# Designing a minibinder against an Mth938-like protein

The target is an Mth938-like domain-containing protein from Hyphomicrobiales.

Target sequence: MSHRGSLLCLPDGIWAWEITAAGMIDSASLARVAAQADRIDTLIIGTGGDVWIAPPSLRAGLREQKIVLDTMQTGPAIRTYNVMLGEGRRVAAALIAVP

Starting binder sequence: SKRVEELREALDKAVEKGKVSVKELEKIFEKFKDILPEDVKKFIKENLKKGNVRSAMIAFLEYLYWHLNQ

Predicted complex (target, then binder):
């Protein structure tokens, strides 16, 4: 289940996300993002407190769906998402909780 | 503060149900609006009236990040 507030912020709403650490992120865990790809230009992944580099295959797969991937720690991710959302950008976020 | 931790817990519970509803966020807002800065309170209230769950939720999260990571 949800691990203390990890979230997918998608065009249709805000969903619980089962991922608790950046190393667990894969295409399956981003399936809800892929399902709404036609409404998303940018996906921001907030990695919690971890340093994480998205696998090239994951980044390429998102690019094939016309989604630019940006990764950062969750605090900056929240701020960046809020700014882009306020600008009317087609942005989604996958945010790993920071305990 | 204890109230900020209680807000975090309330938001965590709203998320555990799968998809965050505007109705749950409205209940949380009414319970905790007294601890929110004026600009944050106004922003959340306006977005909840519009049914904009994303903007309201992210404003709550930004408030928490500021106050729990300090």
């Amino acid at each position: 289940m949800s691990h203390r507030g990890s979230l997918l912020c998608l065009p249709d709403g805000i969903w619980a996300w089962e991922i608790t650490a950046a190393g667990m992120i894969d295409s399956a865990s981003l399936a809800r993002v892929a399902a709404q790809a036609d409404r998303i230009d940018t996906l921001i992944i907030g990695t919690g407190g971890d340093v994480w580099i998205a696998p090239p295959s994951l980044r390429a797969g998102l690019r094939e769906q016309k989604i630019v991937l940006d990764t950062m720690q969750t605090g900056p991710a929240i701020r960046t998402y809020n700014v882009m959302l306020g600008e009317g950008r087609r942005v989604a976020a996958a945010l790993i909780a920071v305990p | 503060s204890k109230r900020v931790e209680e807000l975090r817990e309330a938001l965590d519970k709203a998320v555990e149900k799968g998809k965050v509803s505007v109705k749950e966020l409205e209940k949380i807002f009414e319970k905790f609006k007294d601890i929110l800065p004026e600009d944050v309170k106004k922003f959340i209230k306006e977005n909840l009236k519009k049914g904009n769950v994303r903007s309201a939720m992210i404003a709550f999260l930004e408030y928490l990040y500021w106050h729990l990571n300090q």

All structures and binding effects described here are computer predictions, not laboratory measurements.

## Helix 1, the following loop and helix 4

The first variant applies D12->N + G18->A + K19->F to the starting binder, our initial template (the best design so far). The predicted effect is strongly negative. In the template, binder D12 lies against target R4, while loop residues G18 and K19 hydrogen-bond to the backbone at target A16 and D12. The variant has no reliable modelled pose, so loop disruption is only a possible explanation.

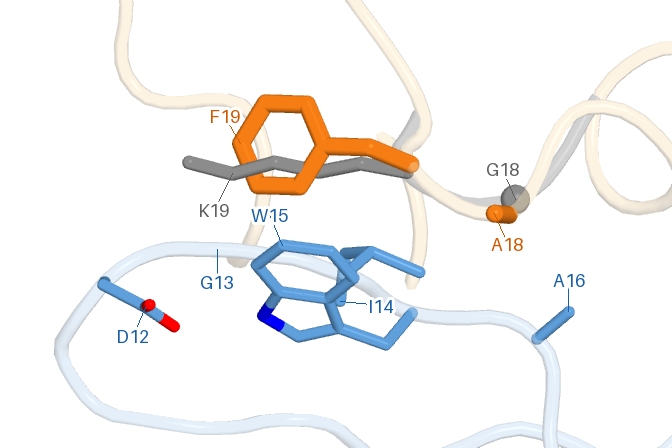
K19->F and G18->A beside target D12 to A16, with old side chains gray, new ones orange and target residues blue. Here and below, any dashes link polar atoms that lie close in one sampled model; the discussion ignores those that don't recur across predictions.

With D12->P + S55->Y + M57->D + E62->I, predicted binding is greatly reduced. No dependable pose emerges, but the chemistry suggests several liabilities. Proline disturbs helix 1, aspartate puts charge where methionine meets target I14, and isoleucine cannot reproduce glutamate's salt bridge to target R79 or hydrogen bond to target N82.

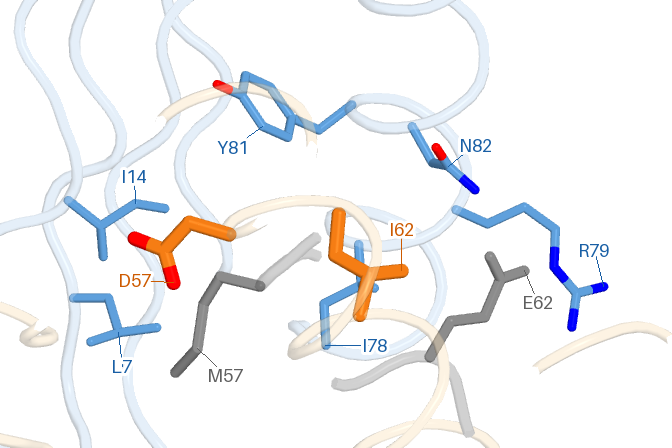
E62->I and M57->D, overlaid on the template's pose, near target I14, R79 and N82.

The combination D12->E + R54->H + I58->L + N69->S is computed to be unfavorable. Binder E12 gains a salt bridge to target R4, and L58 keeps isoleucine's partners. The shorter H54 hydrogen-bonds to the backbone of target L10 but loses target P11 and L85. That lost coverage may outweigh the new polar bonds.

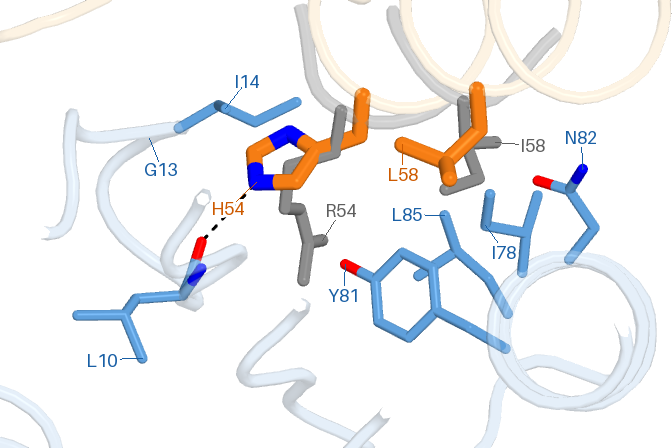
R54->H and I58->L among target L10, I14, I78, Y81 and L85.

## Helix 4 and its hydrophobic neighbors

For S55->Q alone, predicted binding is improved. Serine on binder helix 4 only grazes target L85, whereas glutamine rests against it, probably because its extra methylene groups span the gap. This variant becomes the template.

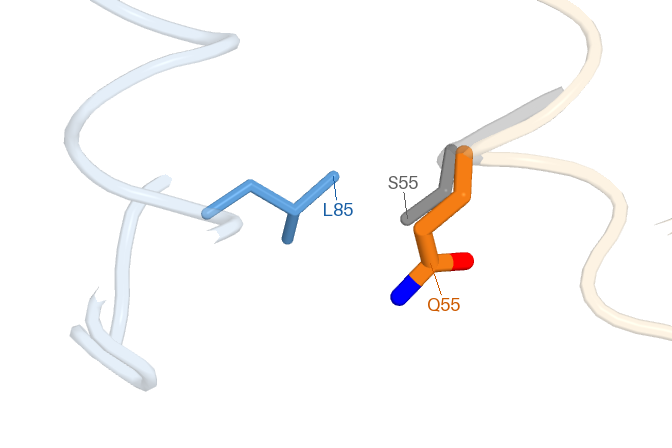
S55->Q next to target L85.

Next comes G18->W + M57->L + L61->F, and the predicted effect is strongly negative. In the template, binder M57 and L61 together cover target L7, I14 and I78. The replacements remain hydrophobic, yet the model cannot place the variant confidently. Their shapes may fit poorly, or tryptophan may distort the loop.

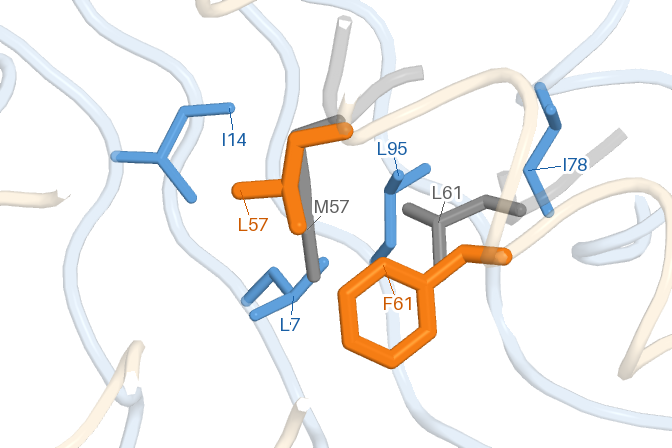
L61->F and M57->L near target L7, I14 and I78.

The single mutation V53->L is computed to be unfavorable. Leucine reaches target I14 more fully than valine does, but neighboring binder R54 loses its contact with target G13. The local gain may come at the neighbor's expense.

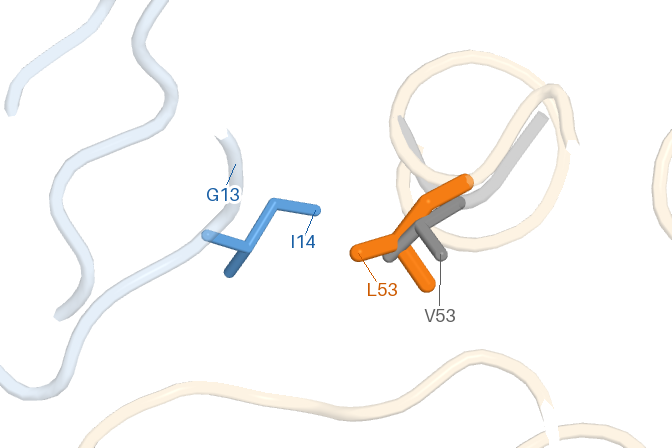
V53->L beside target G13 and I14.

Predicted binding is reduced by E16->I + I58->L + E62->D. Binder position 16 has no lasting contact in either form, and L58 still meets target I78, Y81 and N82. The shorter D62 preserves the salt bridge to target R79 but loses target I78 and the hydrogen bond to N82. Either helix 4 mutation could contribute, since I58->L also appears in an earlier unfavorable variant.

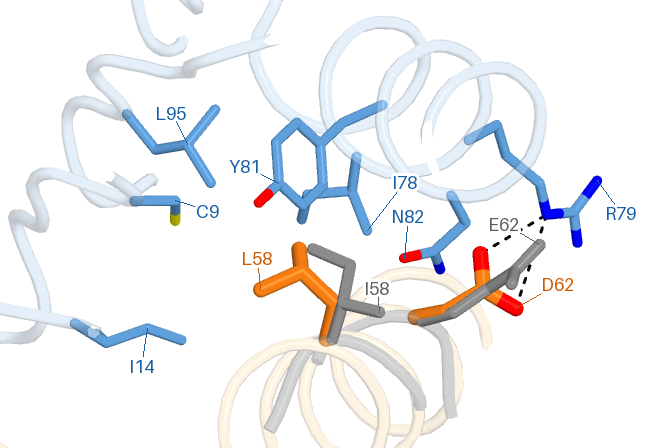
I58->L and E62->D facing target I78, R79, Y81 and N82.

## Helices 2 and 3

K49->E leaves predicted binding essentially unchanged. Neither side chain at this position on binder helix 3 keeps contact with the target, which probably explains why reversing the charge matters little.

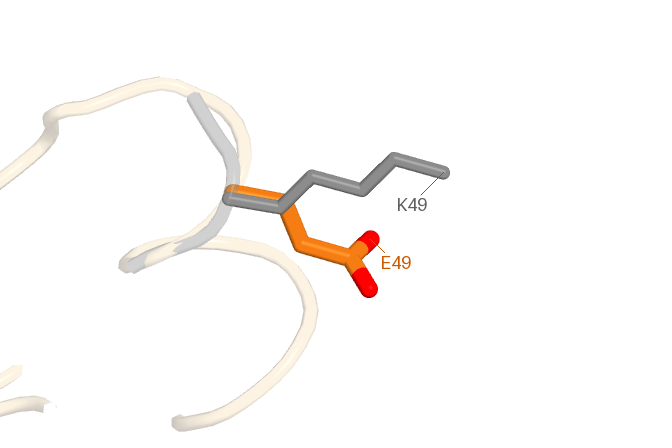
K49->E, with no target residue close enough to draw.

For K27->E, the predicted effect is about neutral. This helix 2 position also makes no lasting target contact. Neither charge reversal is carried forward.

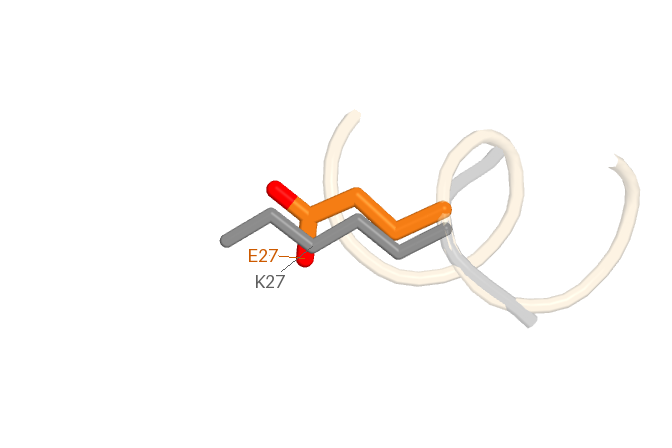
K27->E, with no target residue within drawing range.

## The loop and the ends of helix 4

E16->L + K19->S + Y65->F is computed to be highly unfavorable. Serine removes most of the side chain lying against target W15, and phenylalanine removes the hydroxyl from the ring beside target G75. Without a trustworthy pose, these losses cannot be weighed against each other.

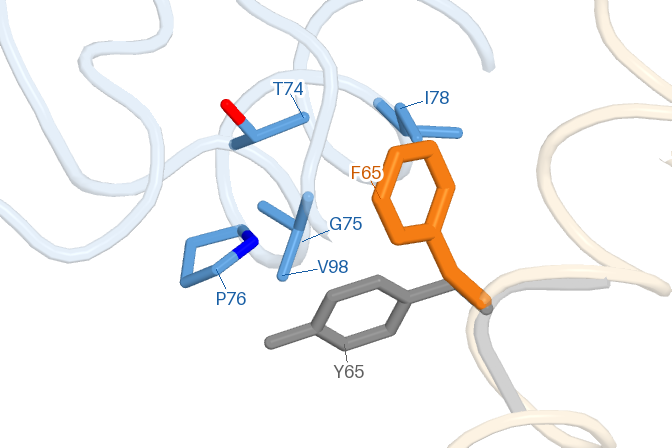
Y65->F, overlaid on the template's pose, near target T74, G75, I78 and V98.

With E5->R + S21->T + V53->L + W66->E, the predicted effect is positive. Binder L53 again rests on target I14 while R54 loses target G13, and binder E62 also loses its salt bridge to target R79. The other mutated positions make no persistent contact, so the interface does not explain the gain. Because V53->L alone is computed to be unfavorable, its companions probably matter, perhaps through the binder's own fold. All four enter the template.

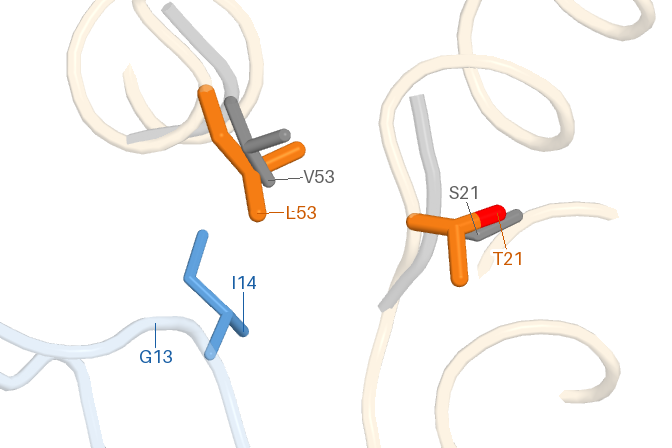
V53->L and S21->T, with target G13 and I14.

Predicted binding is roughly unchanged for D12->E + K19->Q + V20->A + E62->S. Binder Q19 and A20 preserve the hydrogen bonds to the backbone at target D12 and I14, and still lie against target W15 and I14. Binder S62 only brushes target I78 and N82. That loss may be offset by E12 settling against target R4 and G5, and by new contacts with target L7, P11 and P99. The template stays.

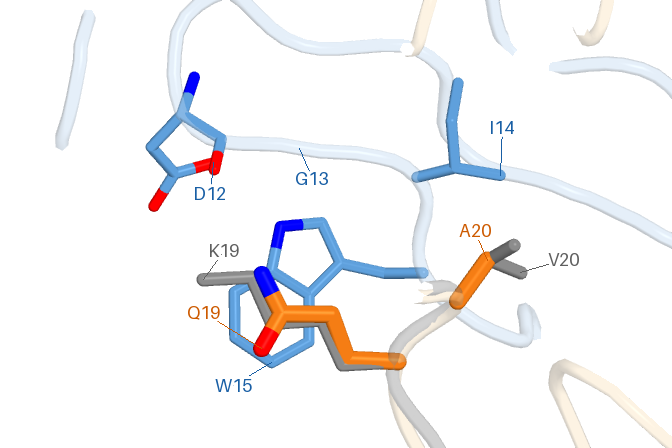
K19->Q and V20->A along target D12 to W15.

V15->G + I58->R + E62->D + Y65->W has a strongly negative predicted effect. The pose is too uncertain to read. Plausibly, glycine uncovers target L7 and A16, arginine brings charge against target I78 and Y81, and tryptophan crowds the space that tyrosine fills around target T74, G75 and V98.

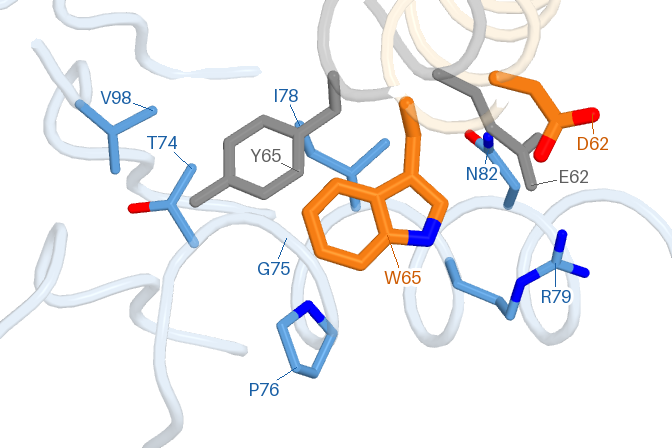
Y65->W and E62->D near target T74, G75, I78, R79 and N82.

## The middle of helix 4

On its own, M57->Q is computed to be highly unfavorable. Glutamine still touches target I14, but binder V20 and L53 both lose their contacts with that residue. Methionine thus seems to organize a hydrophobic cluster that a polar amide of similar length cannot sustain.

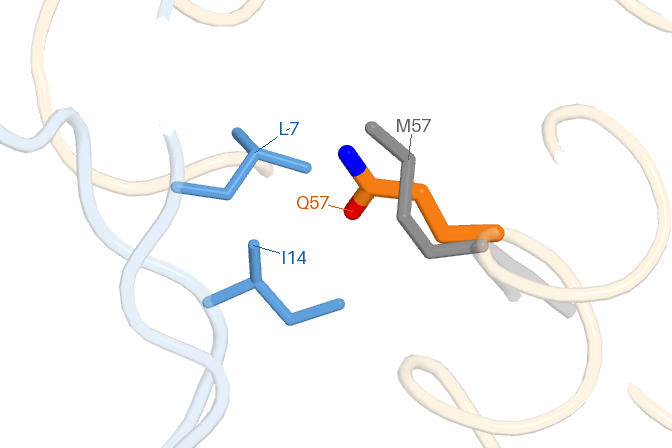
M57->Q beside target L7 and I14.

I58->Y greatly reduces predicted binding. The template's isoleucine sits among target I78, Y81 and N82, and with tyrosine no convincing pose is found. The large, rigid ring probably cannot fit against this target helix.

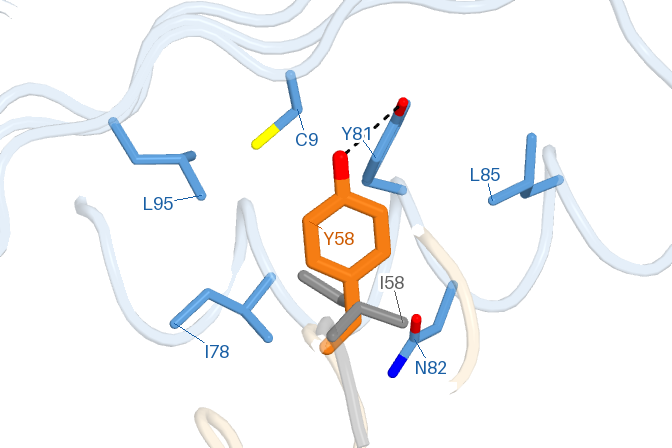
I58->Y among target I78, Y81, N82 and L85.

V22->M + F43->K + Q55->L is computed to be favorable. Binder K43, on helix 3, forms a hydrogen bond to target N82 where phenylalanine had no lasting contact. L55 offers target L85 a fully nonpolar partner, and binder R54 gains contact with target L10. M22 stays off the interface. The credit cannot be divided, and all three mutations join the template.

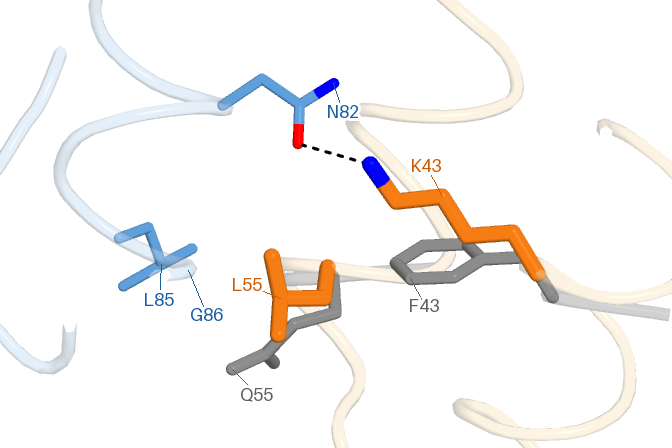
Q55->L and F43->K near target N82, L85 and G86.

## Contacts along the target strand

For V15->I + V20->P + L53->V + E66->W, the predicted effect is strongly negative. Proline has no backbone NH, and binder position 20 loses its hydrogen bond to target I14. The bonds from binder G18 to target A16 and binder K43 to target N82 also disappear. Binder W66 gains target G75 and R79, but such added contacts apparently cannot make up for the broken backbone pairing.

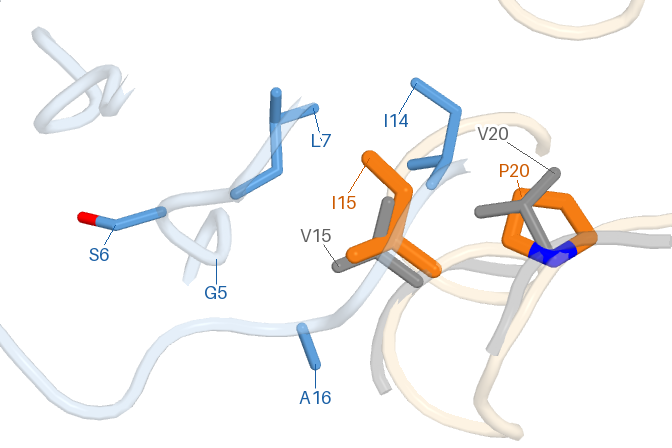
V15->I and V20->P near target L7, I14 and A16.

With G18->A + K19->R + R54->L + E66->N, predicted binding is sharply reduced. No reliable pose is obtained. Leucine may be too short to span target L10, I14 and L85 as arginine does. Every variant replacing binder G18 also lacks a reliable pose, hinting that the loop needs glycine's backbone freedom, although none changes it alone.

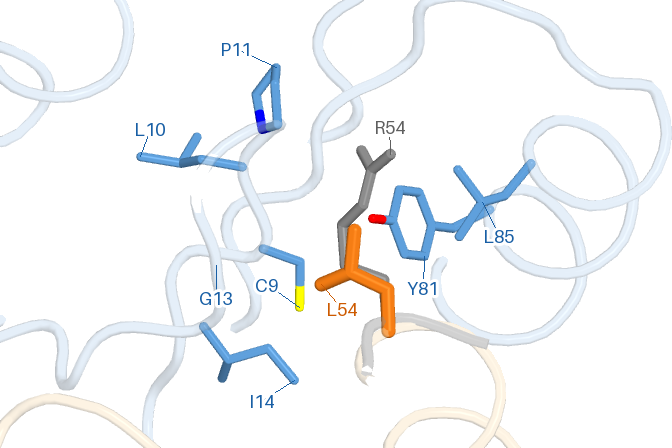
R54->L among target L10, I14, Y81 and L85.

## The whole interface

The best design is the template ending with V22->M + F43->K + Q55->L. Relative to the start, it carries E5->R + S21->T + V22->M + F43->K + V53->L + S55->L + W66->E. Its predicted binding is greatly improved, and its interface is modelled with confidence.

Final binder sequence: SKRVRELREALDKAVEKGKVTMKELEKIFEKFKDILPEDVKKKIKENLKKGNLRLAMIAFLEYLYEHLNQ

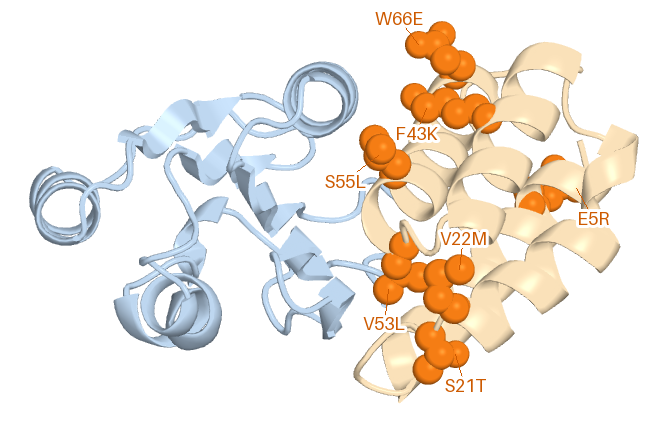
The final complex, with the target pale blue, the binder pale orange and side chains that differ from the start as orange spheres.

The predictions favor a binder loop at positions 18 to 20 that hydrogen-bonds to the target backbone at A16, D12 and I14. This suggests glycine at 18, a long side chain such as lysine or glutamine over target W15 at 19, and valine or alanine at 20. On binder helix 1, V15 covers target L7 and A16, acidic residues flank target R4, and R8 bonds to the backbone of target V98.

On binder helix 4, the predictions favor closely fitted nonpolar side chains: methionine at 57 against target I14, isoleucine at 58 against target I78 and Y81, and leucine at 61 against target I78. Binder position 55 suits a side chain long enough to reach target L85, with R54 lying alongside and Y65 covering target T74 and G75. Binder K43 and E62 supply hydrogen bonds to target N82, while a salt bridge to target R79 appears dispensable.

The computed outcomes argue against a polar residue at binder position 57, a bulky ring at 58 and, less directly, proline at 20 or any replacement of G18. They also warn against enlarging a side chain, as with V53->L alone, without checking what its neighbors lose.